# Sequence changes in a minibinder against TrkA

The target is the Trk system potassium uptake protein TrkA from the Bacteroidota/Chlorobiota group.

Target sequence (possibly a single domain): MGVSHYREHTLNVIIAGGGRVGRETATLMTAYGHRVTIIEQDPRITRVHSGRREDVTFVQGDATEAETLTSVNIREADVFLALTDDETTNVAICQQAANFAPDTRCVARSHRPPAATGNPDGVEAFVFPERAGARVAVGRVFGAPVQPITDLSTRFELVEIEAKPGAPAVGRSLEELDLPTKATVITDLGTEDLADGDMVIEAGRQYMIATRPDAVDDLKELFWE

Starting minibinder sequence: NNKEKLELLKEFFEKAVKQVEQAAKSKNLEEYASAMGVAEDLMLAVFKMAEQGDEEAKKLLKKQQKEFKKVSKETKKILRKKR

All structures and binding changes described here are computational predictions, not experimental observations.

## Step 1. Lys48Gln

The binder change Lys48Gln is predicted to be neutral. Lys48, on helix 2, lies close to the like charge of target Arg44, whereas glutamine only grazes that residue. Removing a possible repulsion brings no evident benefit, which suggests that it costs little here. The starting sequence remains the best design so far.

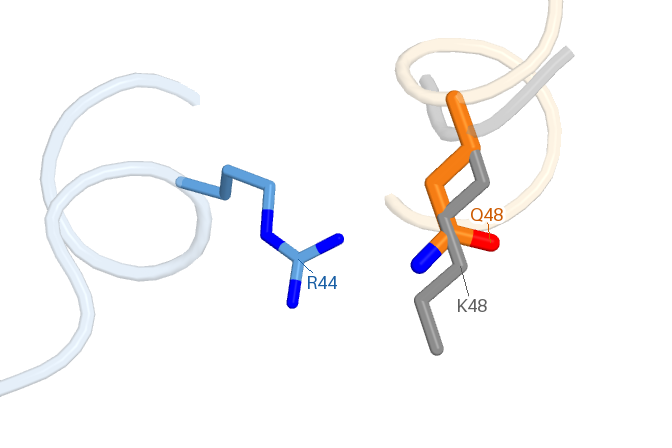
Lys48Gln beside target Arg44, with the old side chain in gray, the new one in orange and the target residue in blue. Dashes in these pictures mark polar contacts in a single prediction; the description keeps to bonds found in a majority of the models.

## Step 2. Met36Ile

Met36Ile, also on helix 2, leaves predicted affinity about the same and is not kept. Methionine rests against target Arg53, while the shorter, branched isoleucine rests against target Thr27. The two packing arrangements appear to be of similar value.

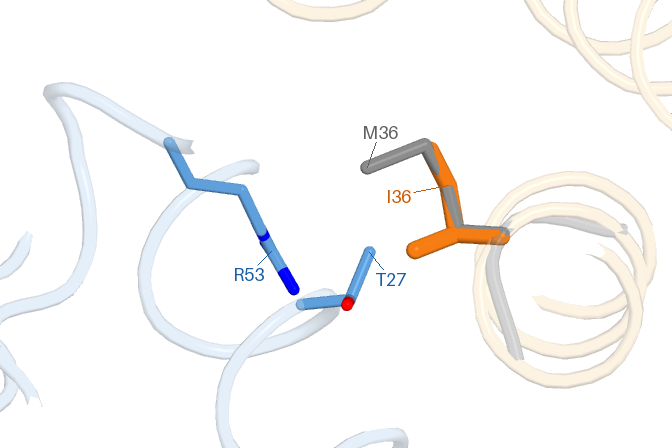
Met36Ile with target Thr27 and Arg53.

## Step 3. Glu40Lys

Glu40Lys is expected to reduce affinity sharply and is discarded. Glu40, in the middle of helix 2, forms salt bridges with target Arg23 and Arg53 and lies against target Arg23 and His49. With lysine there, the binder cannot be placed reliably on the target, so its new contacts are unknown. The likely cause is the charge reversal, which removes the salt bridges and would put a positive group between arginines.

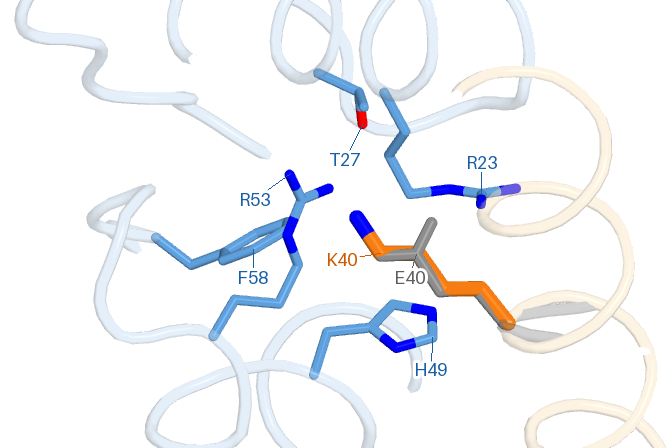
Glu40Lys laid onto the earlier design's pose, with target Arg23, Thr27, His49, Arg53 and Phe58.

## Step 4. Phe47Asp

With Phe47Asp, the binder is predicted to bind more tightly. Phe47, toward the end of helix 2, leans on target Arg44 and Val48. Aspartate keeps the Val48 contact and forms salt bridges with target Arg44 and Arg47. Nearby, binder Leu44 exchanges its packing against target Arg44 for a backbone hydrogen bond to it, and settles against target Ile45 and Val48.

A carboxylate probably suits this arginine-bearing target helix better than an aromatic ring does, because it complements the charge. Asp47 is carried forward.

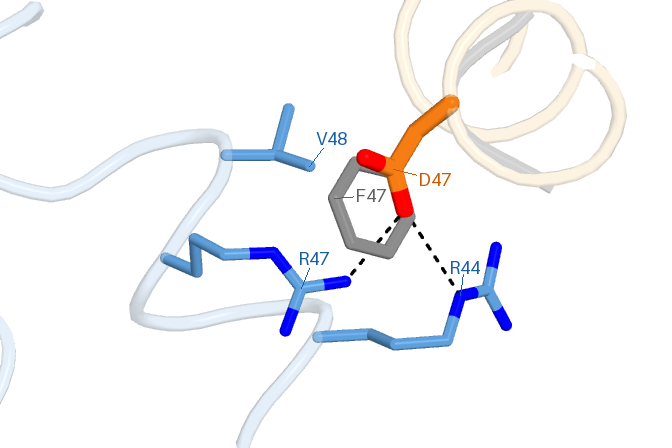
Phe47Asp with target Arg44, Arg47 and Val48.

## Step 5. Leu29Lys

Leu29Lys gives a large predicted loss and is not kept. Leu29, at the start of helix 2, sits against target Ala31 and Tyr32, as does the lysine. On helix 3, binder Lys73 gains a salt bridge with target Glu54, and binder Lys76 leaves target Asp55 for a hydrogen bond to the backbone of target Thr30. These additions do not compensate, plausibly because the largely nonpolar patch facing position 29 accommodates leucine much better than a charged side chain.

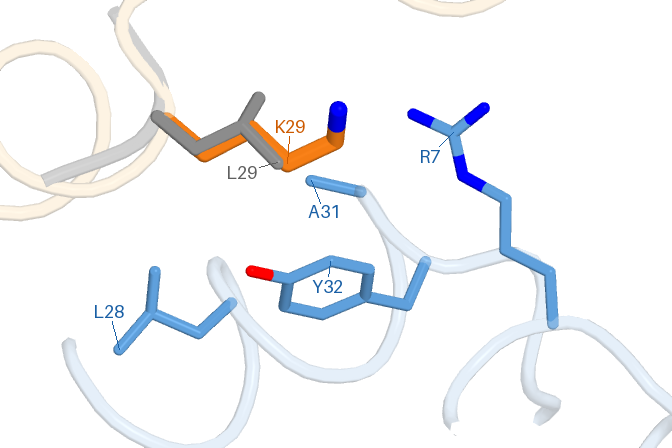
Leu29Lys with the old binder laid onto the new pose, near target Arg7, Leu28, Ala31 and Tyr32.

## Step 6. Ser34Arg

No appreciable change in affinity is expected from Ser34Arg, so serine stays. Both residues make only glancing contact with target Arg20 and Glu24 from this helix 2 position, and the arginine forms no salt bridge with the glutamate. Binder Leu29 loses its contact with target Ala31, without an evident net cost.

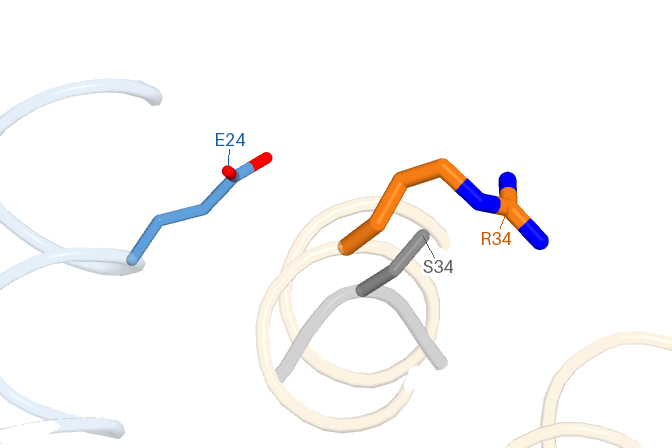
Ser34Arg with target Glu24.

## Step 7. Gly37Val

Gly37Val is predicted to be strongly deleterious. Gly37, on helix 2, only brushes target Arg20 and Arg23, while valine presses against both and against target Glu24. Binder Ser34 gains a hydrogen bond to that glutamate, and binder Lys73 a salt bridge with target Glu54.

The added contacts do not account for the loss. One possibility is that the helices approach too closely here to admit a branched side chain comfortably. Glycine is retained.

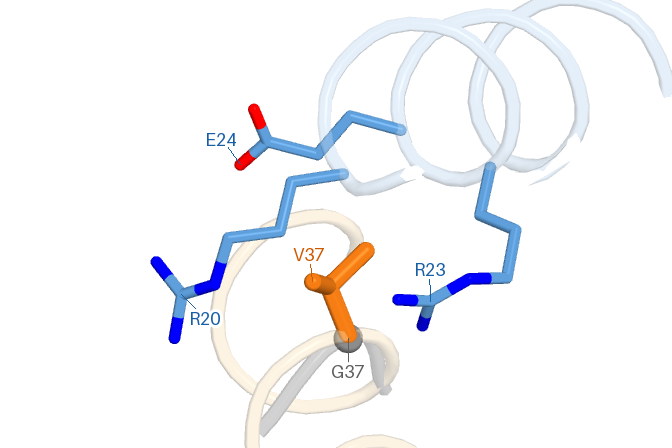
Gly37Val with target Arg20, Arg23 and Glu24.

## Step 8. Gln19Glu, Val38Ser and Ala45Gln

Together, Gln19Glu, Val38Ser and Ala45Gln are expected to enhance affinity. Val38, on helix 2, hardly reaches target Arg20, whereas serine hydrogen-bonds to it. Binder Ser34 also gains a backbone hydrogen bond to the same arginine. Binder positions 19, on helix 1, and 45, on helix 2, have no persistent target contact before or after.

The polar contacts around target Arg20 are the most visible explanation, but no change is tested alone, so the gain belongs to the set. All three join Asp47 in the best design so far.

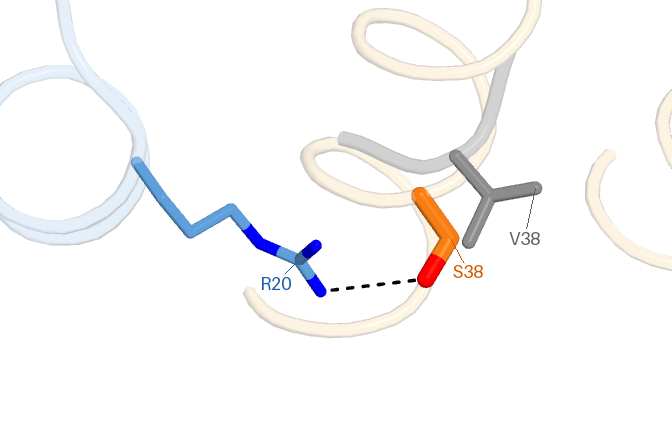
Val38Ser with target Arg20.

## Step 9. Asp47Pro

The Asp47Pro variant is predicted to bind much more weakly and is dropped. The salt bridges with target Arg44 and Arg47 disappear, leaving only marginal contact with target Val48. Binder Met36 also loses target Arg53, and binder Gln65 loses its hydrogen bond to the target Val48 backbone. Beyond removing the charge, proline may distort helix 2, since it cannot donate a backbone hydrogen bond.

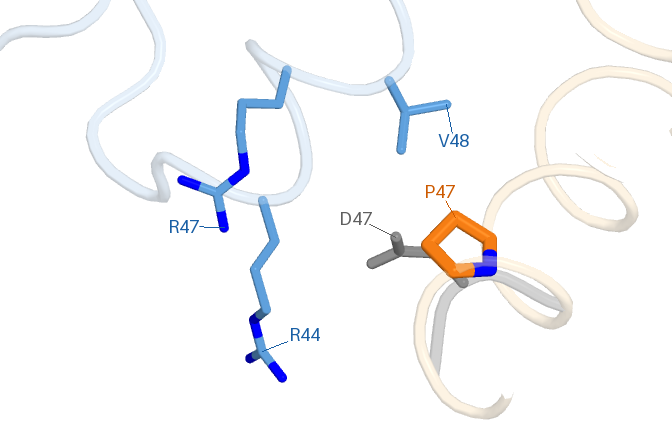
Asp47Pro with target Arg44, Arg47 and Val48.

## Step 10. Asp47Ser

Asp47Ser brings a predicted loss, and aspartate stays. Serine skims target Arg44 and Val48 and cannot form salt bridges. Binder Glu51 now pairs with target Arg44, but binder Lys48 also moves its like charge against that arginine. Serine is far less disruptive to a helix than proline, so the comparison of phenylalanine, proline and serine with aspartate points to the value of negative charge here.

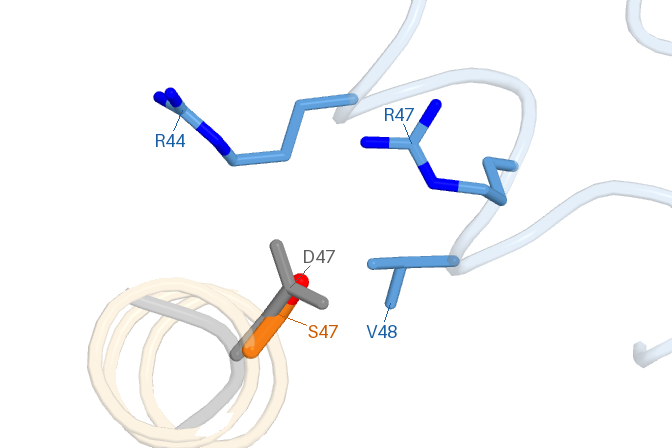
Asp47Ser with target Arg44, Arg47 and Val48.

## Step 11. Ser38Tyr, Phe68Tyr and Lys69Ser

Combining Ser38Tyr, Phe68Tyr and Lys69Ser is expected to reduce affinity greatly, and none is kept. Tyr38 lacks the hydrogen bond that serine makes to target Arg20. On helix 3, Tyr68 preserves the contact with target Arg53 and adds target His49, while Ser69 gives up the lysine's packing against target Arg52. Binder Met43 gains contact with target Val48, and binder Met36 parts from target Arg53. The lost arginine contacts may outweigh the additions, although the individual effects cannot be separated.

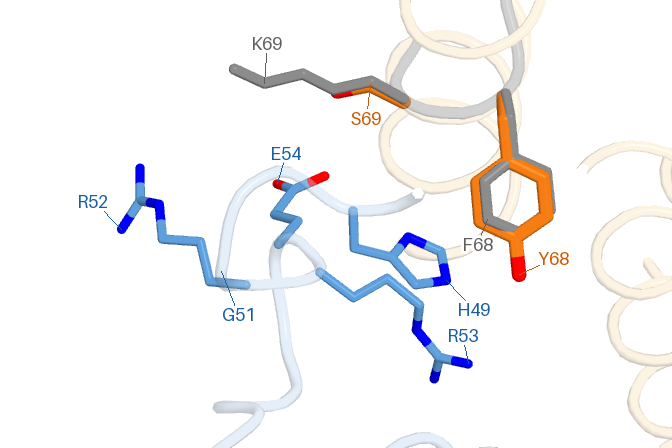
Phe68Tyr and Lys69Ser with target His49, Gly51, Arg52, Arg53 and Glu54.

## Step 12. Gly37Val

Gly37Val, now made on the design from step 8, is again predicted to be deleterious and is rejected. Here glycine makes a backbone hydrogen bond to target Arg23. Valine replaces it with packing against target Arg20, Arg23 and Glu24, while binder Ala33 loses its packing against target Glu24, and binder Glu40 against target Arg23.

New hydrogen bonds from binder Ser34 to target Arg20, and from binder Lys76 to the target Glu54 backbone, do not make up the difference. The result in both backgrounds supports the inference of crowding at position 37.

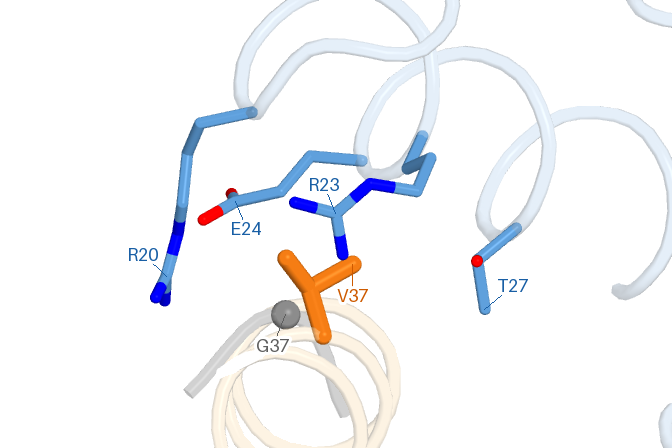
Gly37Val with target Arg20, Arg23, Glu24 and Thr27.

## Step 13. Ala33His, Ser38Tyr and Gln65Tyr

Ala33His, Ser38Tyr and Gln65Tyr together produce a large predicted loss and are discarded. In the best design so far, Ala33 on helix 2 nestles among target Glu24, Thr27 and Leu28, and Ser38 hydrogen-bonds to target Arg20. Gln65, on helix 3, hydrogen-bonds to target Arg52 and the backbone of target Val48.

No dependable bound arrangement emerges for the variant. Bulky rings could overfill the alanine's site and disrupt the hydrogen bonds, but no single change can be blamed.

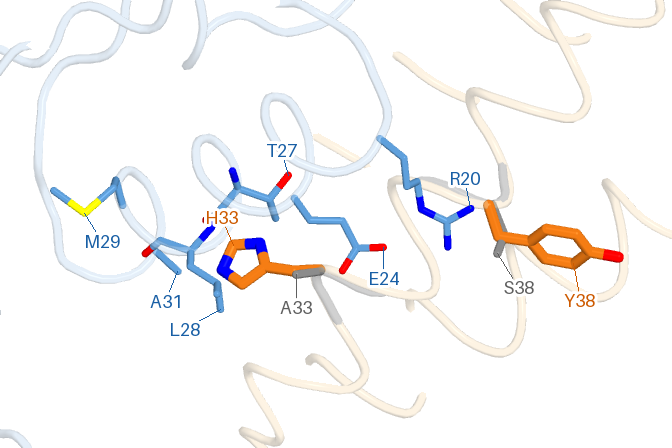
Ser38Tyr and Ala33His laid onto the earlier design's pose, with target Arg20, Glu24, Thr27, Leu28, Met29 and Ala31.

## Step 14. Leu29Lys

With Leu29Lys applied to the design from step 8, the binder is predicted to bind more weakly, so leucine remains. Lysine still lies against target Ala31 and Tyr32, but its charge now sits close to target Arg7, and binder Ala33 loses contact with target Glu24. Repulsion may contribute, though a poor match to the nonpolar patch would explain both this result and step 5.

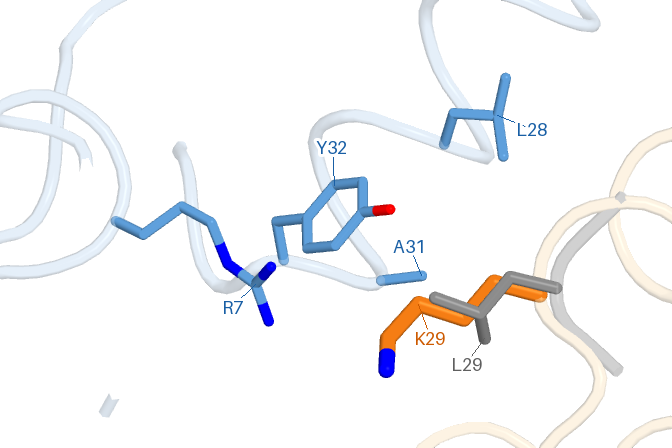
Leu29Lys with target Arg7, Leu28, Ala31 and Tyr32.

## Step 15. Ser34Tyr, Gly37Ser and Met43Leu

The helix 2 changes Ser34Tyr, Gly37Ser and Met43Leu are jointly expected to reduce affinity and are not adopted. Tyr34 keeps the backbone hydrogen bond to target Arg20 and adds packing against it. Ser37 keeps the backbone hydrogen bond to target Arg23 and comes against target Arg20 and Glu24. Leu43 retains the methionine's faint contact with target Val48 but not with target His49. The contacts offer no clear explanation, and crowding at position 37, though plausible, is not isolated.

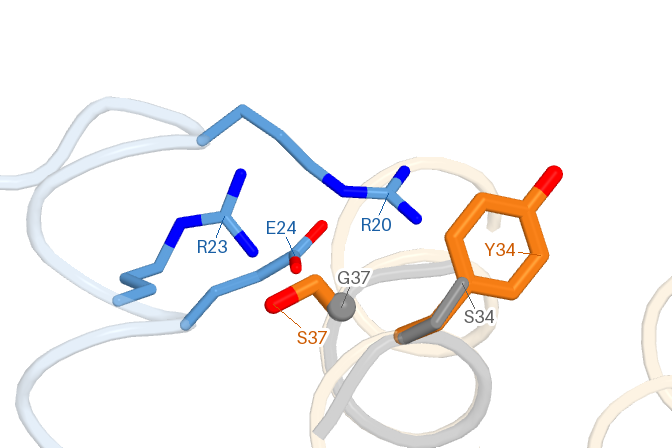
Gly37Ser and Ser34Tyr with target Arg20, Arg23 and Glu24.

## Step 16. Met36His, Lys48Asp and Lys69Thr

Met36His, Lys48Asp and Lys69Thr are predicted to be deleterious as a group and are set aside. His36 contacts target Thr27 and Arg53, as methionine does in this background. Asp48 forms a salt bridge with target Arg44, where lysine has no lasting contact, and Thr69 stays against target Arg52 while adding a hydrogen bond to its backbone.

However, binder Gly37 loses its backbone hydrogen bond to target Arg23, and binder Phe68 separates from target Arg53. These losses may outweigh the new polar contacts, but which change causes them is unresolved.

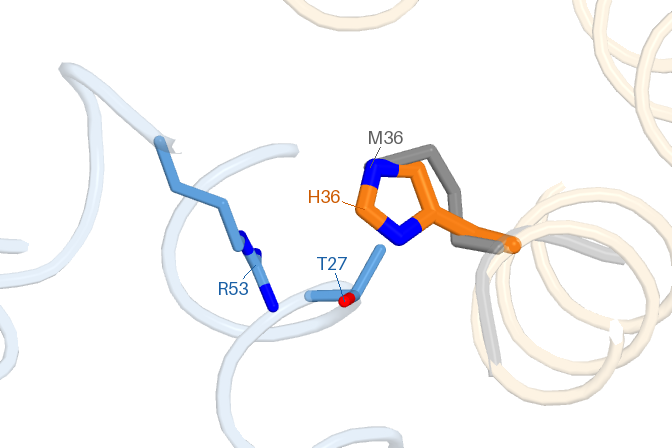
Met36His with target Thr27 and Arg53.

## The resulting design and what the target favors

The best design overall is that of step 8, carrying Gln19Glu, Val38Ser, Ala45Gln and Phe47Asp. It is predicted to bind much more tightly than the start, with moderate confidence in the modelled interface.

Final sequence: NNKEKLELLKEFFEKAVKEVEQAAKSKNLEEYASAMGSAEDLMLQVDKMAEQGDEEAKKLLKKQQKEFKKVSKETKKILRKKR

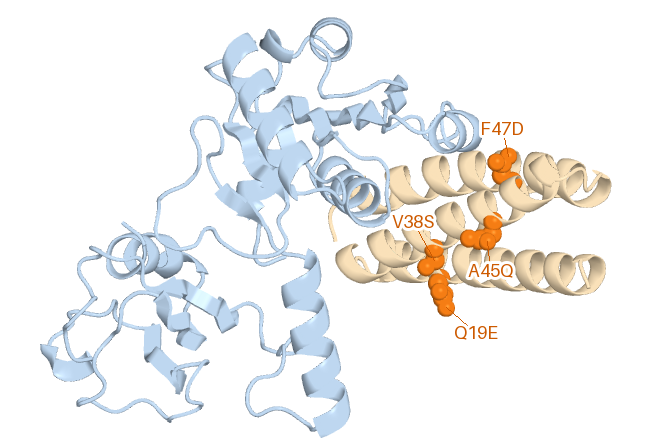
The whole final complex, with the target in pale blue, the binder in pale orange and side chains that differ from the start as orange spheres.

The predictions favor a helix 2 that meets the target's arginines with acidic side chains. Binder Glu40 pairs with target Arg23 and Arg53, and binder Asp47 with target Arg44 and Arg47, and single changes support both choices. Binder Asp41 and Glu51 also form salt bridges, with target Arg20 and Arg23 and with target Arg47 respectively, but are never varied. A small hydrogen-bonding residue at binder position 38 appears to suit target Arg20, although the evidence comes only from combined changes.

Toward the start of that helix, the predictions favor nonpolar Leu29 against target Ala31 and Tyr32, glycine at position 37 and, less certainly, a small residue at 33. Binder helix 3 adds support through Gln65, Phe68 and Lys69 around target Arg52 and Arg53. Binder positions 34, 36 and 48 tolerate the single changes tried.

The predictions argue against lysine at binder positions 29 or 40, added bulk at 37, and removal of the acid at 47, especially by proline. Additional contacts alone do not imply a predicted gain, since several variants acquire them and still fare worse.